Reshaping a nanobody against a Lactococcus immunity protein

The target is an immunity protein 30 domain-containing protein from Lactococcus hodotermopsidis, possibly just one domain of it. The site is mostly helical, mixing acidic and nonpolar side chains.

Target sequence: MVSNMGKLLEEIKHSLENERDFNKTVNILKPLDEEVLREALICLAIDSQNMNYYFLILQLIQENETWTHHLTASRLLSVSLVSFEGAENIALNHLRRAIELDNDNVELKL

Starting nanobody, numbered sequentially along the chain: QVQLVESGGGLVQAGGSLTLSCVASGRTGFVGIMGWFRQAPGKEREFVAAIYIRSGTTNYADSVKGRFTISRDDAKNTVYLQMNSLKPEETAVYYCAARYTDSGPGNEELYAYWGQGTQVTVSS

Predicted structure:
Amino acid sequence: MVSNMGKLLEEIKHSLENERDFNKTVNILKPLDEEVLREALICLAIDSQNMNYYFLILQLIQENETWTHHLTASRLLSVSLVSFEGAENIALNHLRRAIELDNDNVELKL
Amino acid sequence: QVQLVESGGGLVQAGGSLTLSCVASGRTGFVGIMGWFRQAPGKEREFVAAIYIRSGTTNYADSVKGRFTISRDDAKNTVYLQMNSLKPEETAVYYCAARYTDSGPGNEELYAYWGQGTQVTVSS
Repeated sequence: MVSNMGKLLEEIKHSLENERDFNKTVNILKPLDEEVLREALICLAIDSQNMNYYFLILQLIQENETWTHHLTASRLLSVSLVSFEGAENIALNHLRRAIELDNDNVELKL
Repeated sequence: QVQLVESGGGLVQAGGSLTLSCVASGRTGFVGIMGWFRQAPGKEREFVAAIYIRSGTTNYADSVKGRFTISRDDAKNTVYLQMNSLKPEETAVYYCAARYTDSGPGNEELYAYWGQGTQVTVSS
């Protein structure tokens, strides 16, 4: 059985790893709900150990900095790519930034 | 990759009990949630139960609360579904599924890894 997530993983992997088209891959990721995006990137990075999956979420952050994208980046480094030197420290920085952005949003109304 | 193998399905009389098992292998160390889904003939697949691997927190579909229990044996990388007081309408193929992230345990679209399924038949 091929799951909806499984089909998405194949599409992203093909664009990034076979076609080697970073910009196309960014465009595939942009419309995804964060829950779907997070699971997909974690799956692909675990399998490949390819830092380009982290660079994809960095690009999304540069285009639209959200607390949820920072949480995705933090989880990607602390779960999938934890073996890379510096990954834990960078994951903590993303988590701190996510908290800052979330606190700012909560304080907007009261 | 995570591989999942279900077992324990079979034929049981209404009111009876059955225990399903799901053995996980591969890169299981980072799995966040394991769950059970079921699909009756001609119906959409539906959520049954899930367990958060690190905390042990459990979630159940309303239709099975109080009758089904999901549990885990960490030493065996195995998740169990204890099904009590079974009803004929619970006849279905039961699937084990796994995912790395930990929000929305009933959302089947987030589960990347699935077992082959095990048939449960509840006779009147």

The nanobody's CDR3 loop lies along the target's Glu35 to Ile46, while CDR1 reaches the target's Ile46 and Val79. All structures and binding effects here come from computation, and none has been measured. Each mutant is built on the best design so far, the baseline, and compared with it. Mutated residues are always the nanobody's, and the partners they touch are the target's.

What do Asp102Asn, Ser103Thr and Leu110Trp do together in CDR3? Asp102 has no steady partner, Ser103 grazes Glu35, and Leu110 rests on Glu35 and Val36. Prediction: a large loss, with no reliable binding pose. Tryptophan may be too bulky here, but the three effects cannot be separated.

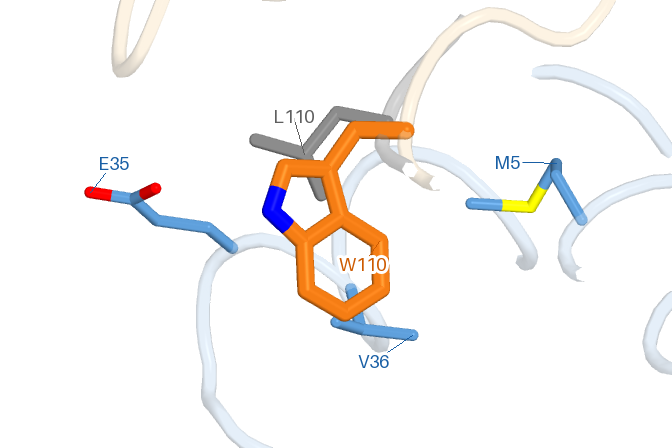
Leu110Trp near the target's Met5, Glu35 and Val36, with the old side chain gray, the new one orange and target residues blue. In every panel, a dashed line is a polar contact in that particular model; the description keeps to bonds found in a majority of the models.

What about Ser103Gly, at the serine that grazes Glu35? Prediction: the modelled interaction gets stronger, and this becomes the baseline. Glycine has no steady partner, so contacts do not explain the gain. Its flexible backbone may help the loop settle.

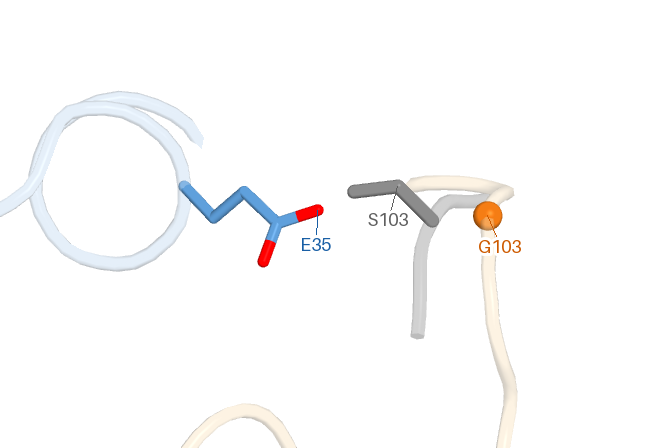
Ser103Gly beside the target's Glu35.

How does Ala112Pro fare? This CDR3 alanine touches Met5 and makes a backbone hydrogen bond to Ser3. Prediction: the change is harmful. Proline contacts Met5, Glu39 and Cys43, but the Ser3 bond disappears. Proline has no backbone NH to donate, and the added packing apparently fails to compensate.

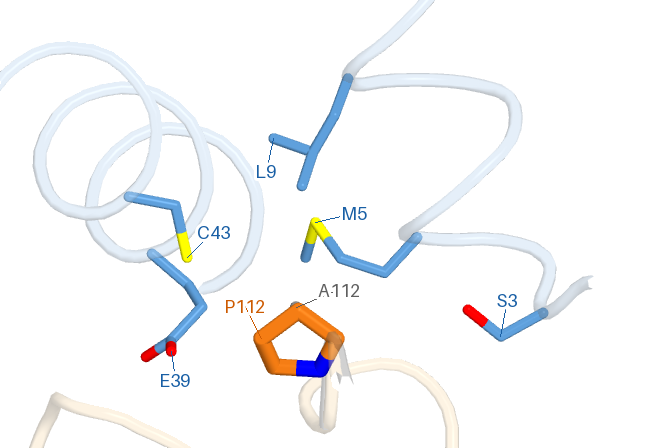
Ala112Pro with the target's Ser3, Met5, Glu39 and Cys43.

What happens with Arg99Asn, Thr101Trp and Tyr113His, all in CDR3? Arg99 brushes Glu39, and Tyr113 leans on Cys43. Thr101 lies against Arg38 and Glu39, hydrogen bonding to the latter through both backbone and side chain. Prediction: strongly unfavorable, with no dependable pose. Replacing threonine's small hydroxyl-bearing side chain with a large ring is one plausible cause.

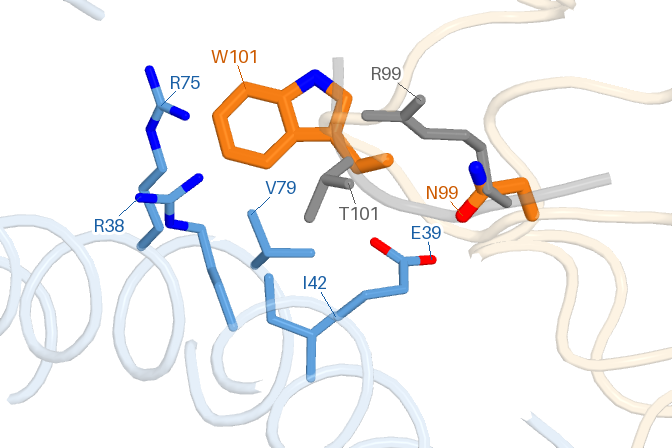
Thr101Trp and Arg99Asn with the target's Arg38, Glu39 and Ile42.

And Arg27Glu, Thr101Ala and Leu110Asn? Arg27, in CDR1, touches Ile46, Thr101 bonds to Glu39, and Leu110 covers Glu35 and Val36. Prediction: the mutations are very damaging, leaving the pose uncertain. They add negative charge near an acidic site, remove a hydroxyl and make a nonpolar contact polar, any of which could hurt.

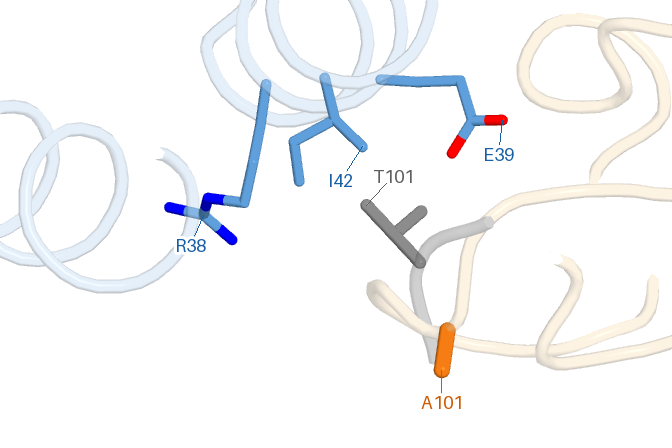
Thr101Ala overlaid on the baseline pose, near the target's Arg38, Glu39 and Ile42.

What comes of Arg99Asp, Tyr100Leu and Tyr111Phe? In CDR3, Tyr100 spans Ile42, Cys43 and Ile46 while its backbone bonds to Glu39. Arg99 only skims Glu39, as Tyr111 does Ser3 and Met5. Prediction: the modelled interaction gets much weaker, and no clear pose emerges. Leucine may cover less than the ring, and the acidic helix may repel aspartate.

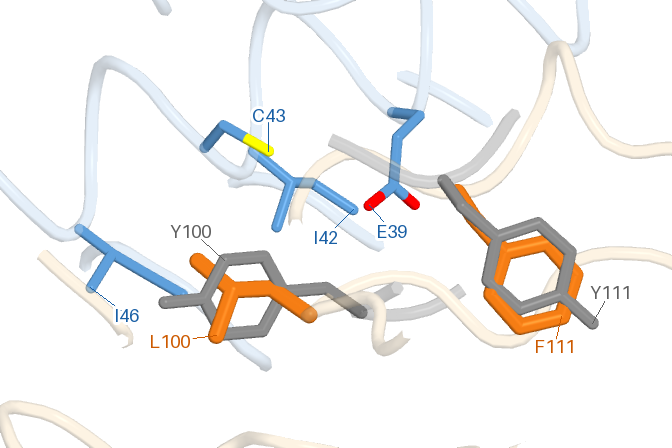
Tyr100Leu and Tyr111Phe overlaid on the baseline pose, with the target's Glu39, Ile42, Cys43 and Ile46.

How do Arg27Tyr, Thr101Trp and Glu109Thr combine? Arg27 rests on Ile46, Thr101 on Arg38 and Glu39, and CDR3's Glu109 just reaches Asn4 and Met5. Prediction: a steep loss, without a trustworthy pose. Tryptophan at 101 is again a suspect, though it is never tested alone.

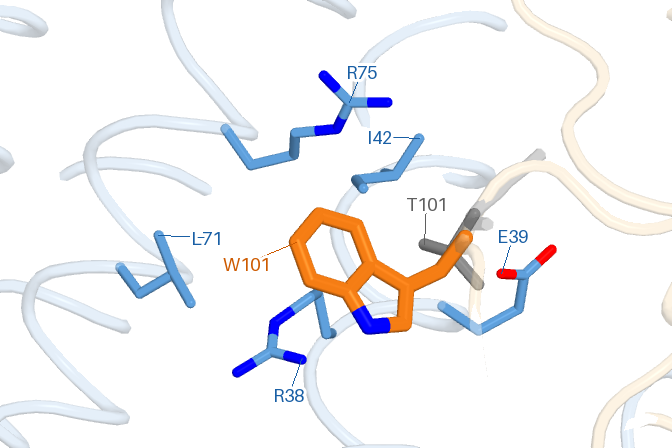
Thr101Trp with the target's Arg38, Glu39 and Ile42.

What does Leu110Glu do in place of the leucine on Glu35 and Val36? Prediction: the swap is highly unfavorable. The glutamate still touches Glu35, now bringing like charges together, and loses Val36. The nanobody's Tyr100 and Ala112 gain packing on Glu39, while Ala112 leaves Met5. Repulsion and lost nonpolar contact probably account for the result.

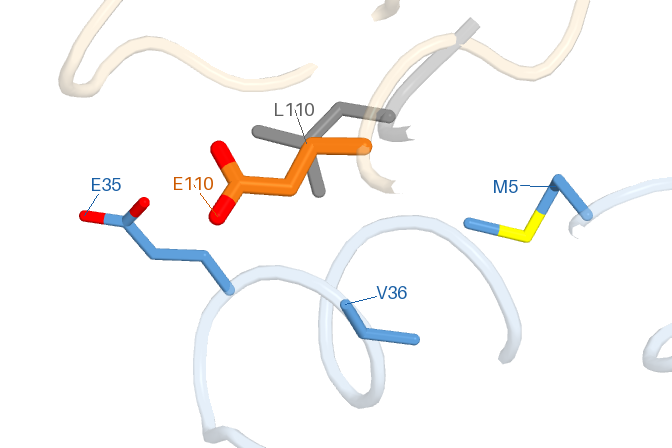
Leu110Glu with the target's Met5, Glu35 and Val36.

What if Leu110Glu comes with Phe30Lys and Glu109Asp? Phe30, in CDR1, lies on Ile46 and Val79, Glu109 skims Asn4 and Met5, and Leu110 covers Glu35 and Val36. Prediction: the trio is advantageous and becomes the baseline. Lys30 touches Val79 and hydrogen bonds to its backbone, while Asp109 bonds to Asn4. Glu110 still sits near Glu35, and Ala112 again trades Met5 for Glu39, but the nanobody's Arg99 now forms a salt bridge with Glu35. Since Leu110Glu alone is a predicted loss, one or both of its companions presumably offset it.

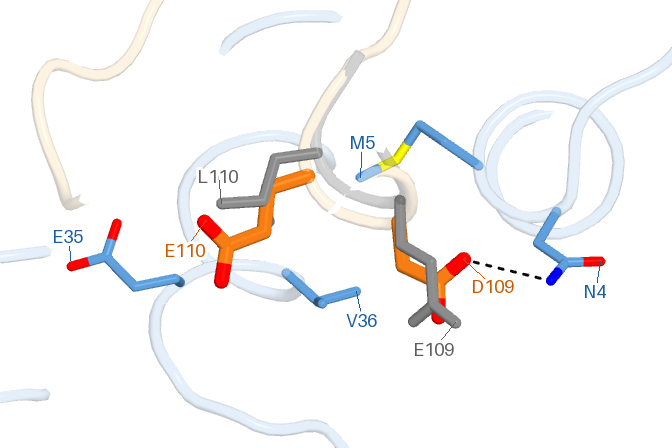
Leu110Glu and Glu109Asp with the target's Asn4, Met5, Glu35 and Val36.

What follows from Arg99Ile, Gly103Thr and Tyr111Gln? Arg99 holds that salt bridge, Gly103 grazes Glu35, and Tyr111 brushes Ser3 and Met5. Prediction: the combination is severely harmful, with no convincing pose. Isoleucine cannot pair with Glu35, and threonine may stiffen the loop.

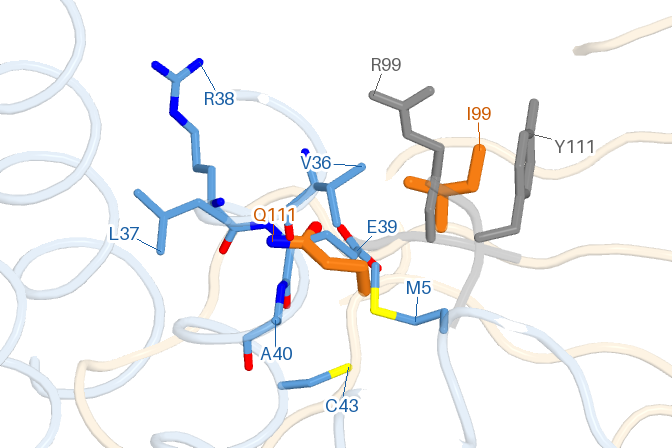
Tyr111Gln and Arg99Ile overlaid on the baseline pose, near the target's Met5, Val36 and Glu39.

How about Arg99Ile, Asp109Glu and Glu110Leu? Arg99 pairs with Glu35, Asp109 bonds to Asn4, and Glu110 lies against Glu35. Prediction: a large loss. Leu110 regains Val36, Ile99 touches Glu39, and the nanobody's Asp102 pairs with the target's Arg75. However, the Glu35 bridge and Asn4 bond are gone, and Glu109, now on Val36, approaches the target's negatively charged Asp33. Those costs seem to outweigh the new contacts.

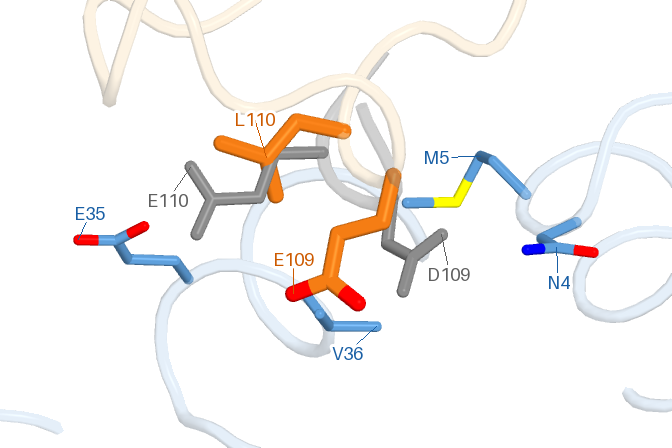
Glu110Leu and Asp109Glu with the target's Asn4, Met5, Glu35 and Val36.

What does Ala112Pro do on this baseline, where the alanine rests on Glu39? Prediction: it is tolerated but brings no gain, so alanine stays. Proline again contacts Met5, Glu39 and Cys43, while the nanobody's Tyr113 loses Cys43. This time there is no Ser3 bond to forfeit, which may explain the milder result.

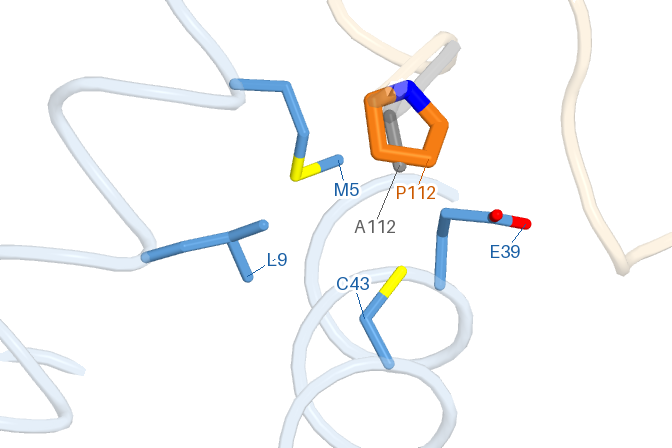
Ala112Pro with the target's Met5, Glu39 and Cys43.

What about Glu110Ile, replacing the acid next to Glu35? Prediction: the mutation is helpful and joins the baseline. Isoleucine nestles against Glu35, Val36 and Glu39, although the nanobody's Arg27 stops packing on Ile46 and Ala112 leaves Glu39. Removing repulsion while covering valine and the carbon stems of two glutamates is the likely benefit.

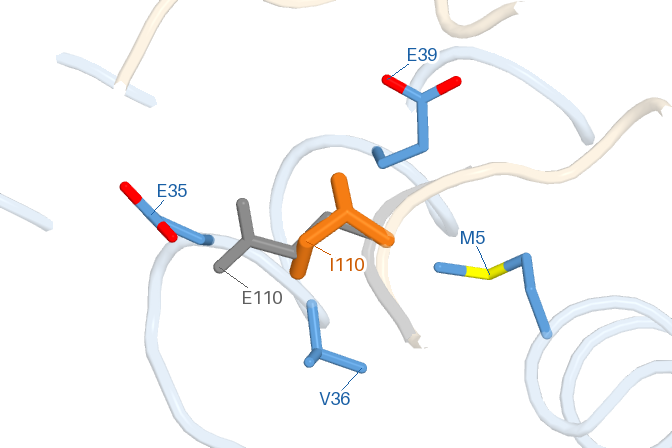
Glu110Ile with the target's Glu35, Val36 and Glu39.

How do Arg99Tyr, Tyr100Val and Tyr113Ile fare? Arg99 now only brushes Glu39, Tyr100 covers Glu39, Ile42, Cys43 and Ile46, and Tyr113 touches Cys43. Prediction: the modelled interaction gets far weaker, and the pose is unresolved. Valine is probably too short to replace the ring at 100, though the other mutations may contribute.

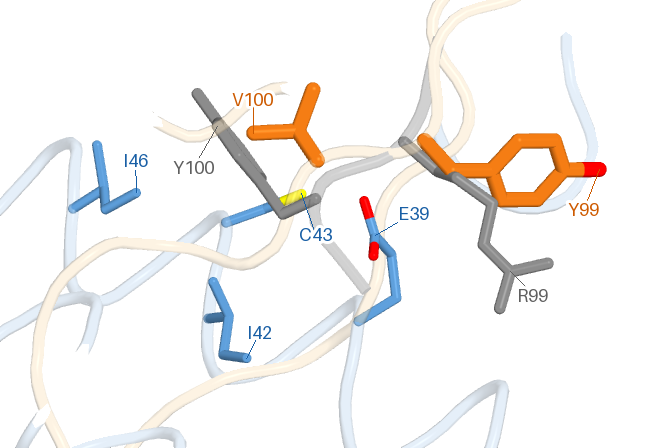
Tyr100Val and Arg99Tyr overlaid on the baseline pose, with the target's Glu39, Ile42, Cys43 and Ile46.

And Ile110Leu, Tyr111Asp and Ala112Leu? Ile110 sits on Glu35, Val36 and Glu39, Tyr111 skims Ser3 and Met5, and Ala112 touches Met5. Prediction: strongly unfavorable, with no reliable pose. Earlier baselines accommodate leucine at 110, so suspicion falls more on the charge at 111 or the bulk at 112.

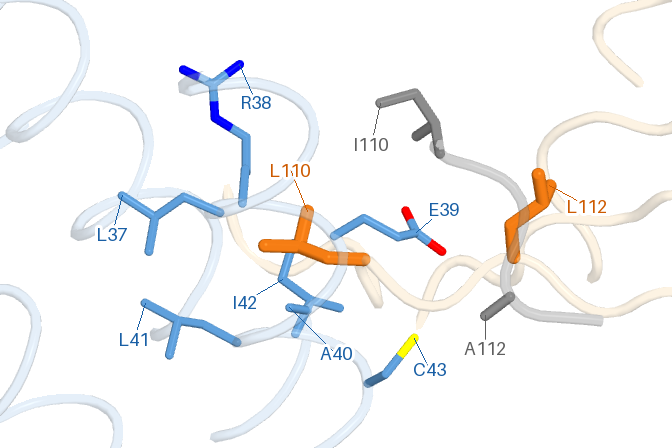
Ile110Leu and Ala112Leu overlaid on the baseline pose, near the target's Arg38, Glu39, Ile42 and Cys43.

What happens with Lys30His, Tyr100Leu and Thr101Arg? Lys30 lies on Ile46 and Val79, while Tyr100 and Thr101 together cover the helix from Arg38 to Ile46. Prediction: the set is very damaging and yields no clear pose. Both central residues change at once, and the new arginine might be repelled by the target's Arg38.

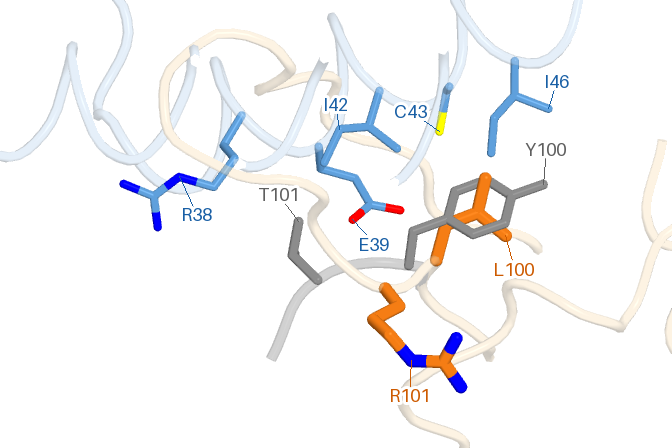
Tyr100Leu and Thr101Arg overlaid on the baseline pose, with the target's Arg38, Glu39, Ile42 and Ile46.

What does Tyr113Met do, where the ring leans on Cys43? Prediction: it is harmless but no improvement, so tyrosine stays. Methionine gives up Cys43 and only grazes Glu39, suggesting that this contact contributes little.

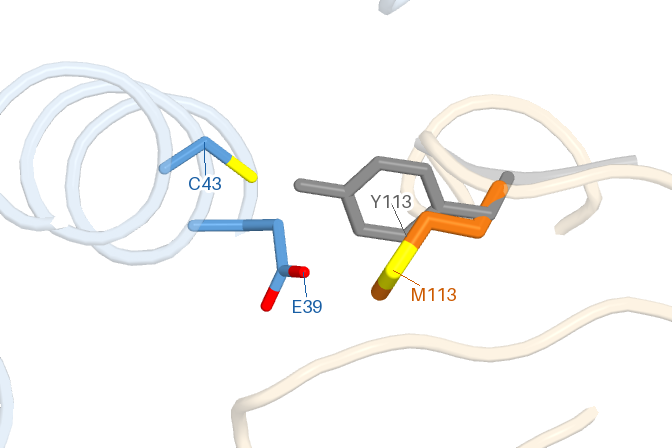
Tyr113Met with the target's Glu39 and Cys43.

What about Tyr100Ser, at the tyrosine spanning Glu39, Ile42, Cys43 and Ile46? Prediction: a large loss, with no dependable pose. Serine could still offer a backbone hydrogen bond, so the missing ring is the likely cause. That fits the predicted losses in the mutants carrying leucine or valine here.

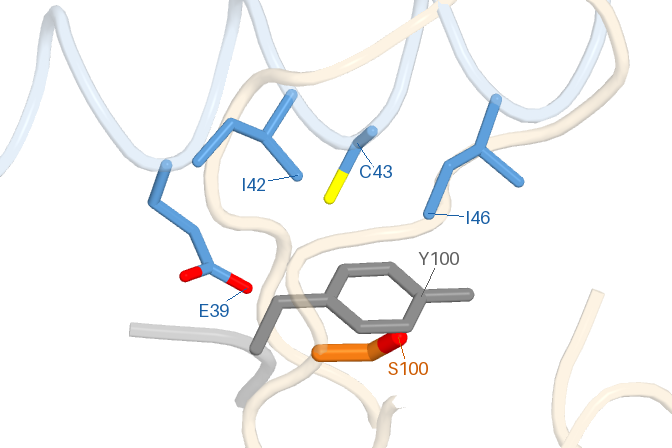
Tyr100Ser overlaid on the baseline pose, with the target's Glu39, Ile42, Cys43 and Ile46.

The best design differs from the start by Phe30Lys, Ser103Gly, Glu109Asp and Leu110Ile. Its interface is modelled with confidence, and it is predicted to bind far better than the starting nanobody.

Final sequence: QVQLVESGGGLVQAGGSLTLSCVASGRTGKVGIMGWFRQAPGKEREFVAAIYIRSGTTNYADSVKGRFTISRDDAKNTVYLQMNSLKPEETAVYYCAARYTDGGPGNEDIYAYWGQGTQVTVSS

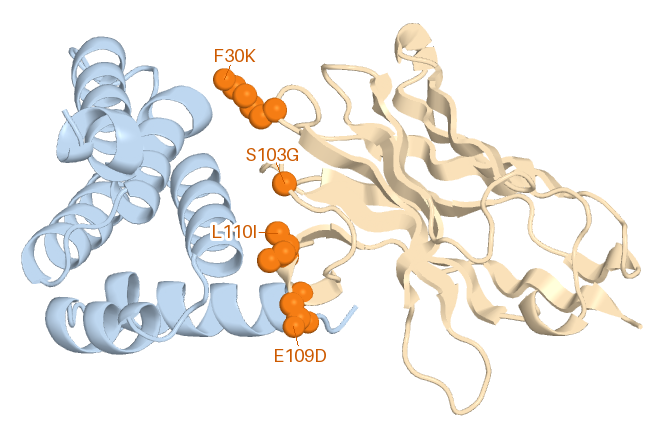
The final complex, with the target pale blue, the nanobody pale orange and side chains that differ from the start as orange spheres.

The predictions favor a binder built around Tyr100, its ring covering the target's Ile42, Cys43 and Ile46, and Thr101, hydrogen bonded to the target's Glu39. They favor a branched nonpolar side chain at 110 over the target's Glu35 and Val36, and glycine at 103. Lys30 near the target's Val79 and Asp109 bonded to its Asn4 are favored as part of a set, with their separate shares unknown. At the edge, the nanobody's Gln1 and Arg27 bond to the target's Asp47 and Ile46 backbone, while position 113 has some latitude.

The predictions argue against shrinking Tyr100, placing an acid at 110, or using proline at 112 when that backbone bonds to the target's Ser3. They also favor keeping Arg99 and Thr101, though those are only ever replaced alongside other mutations.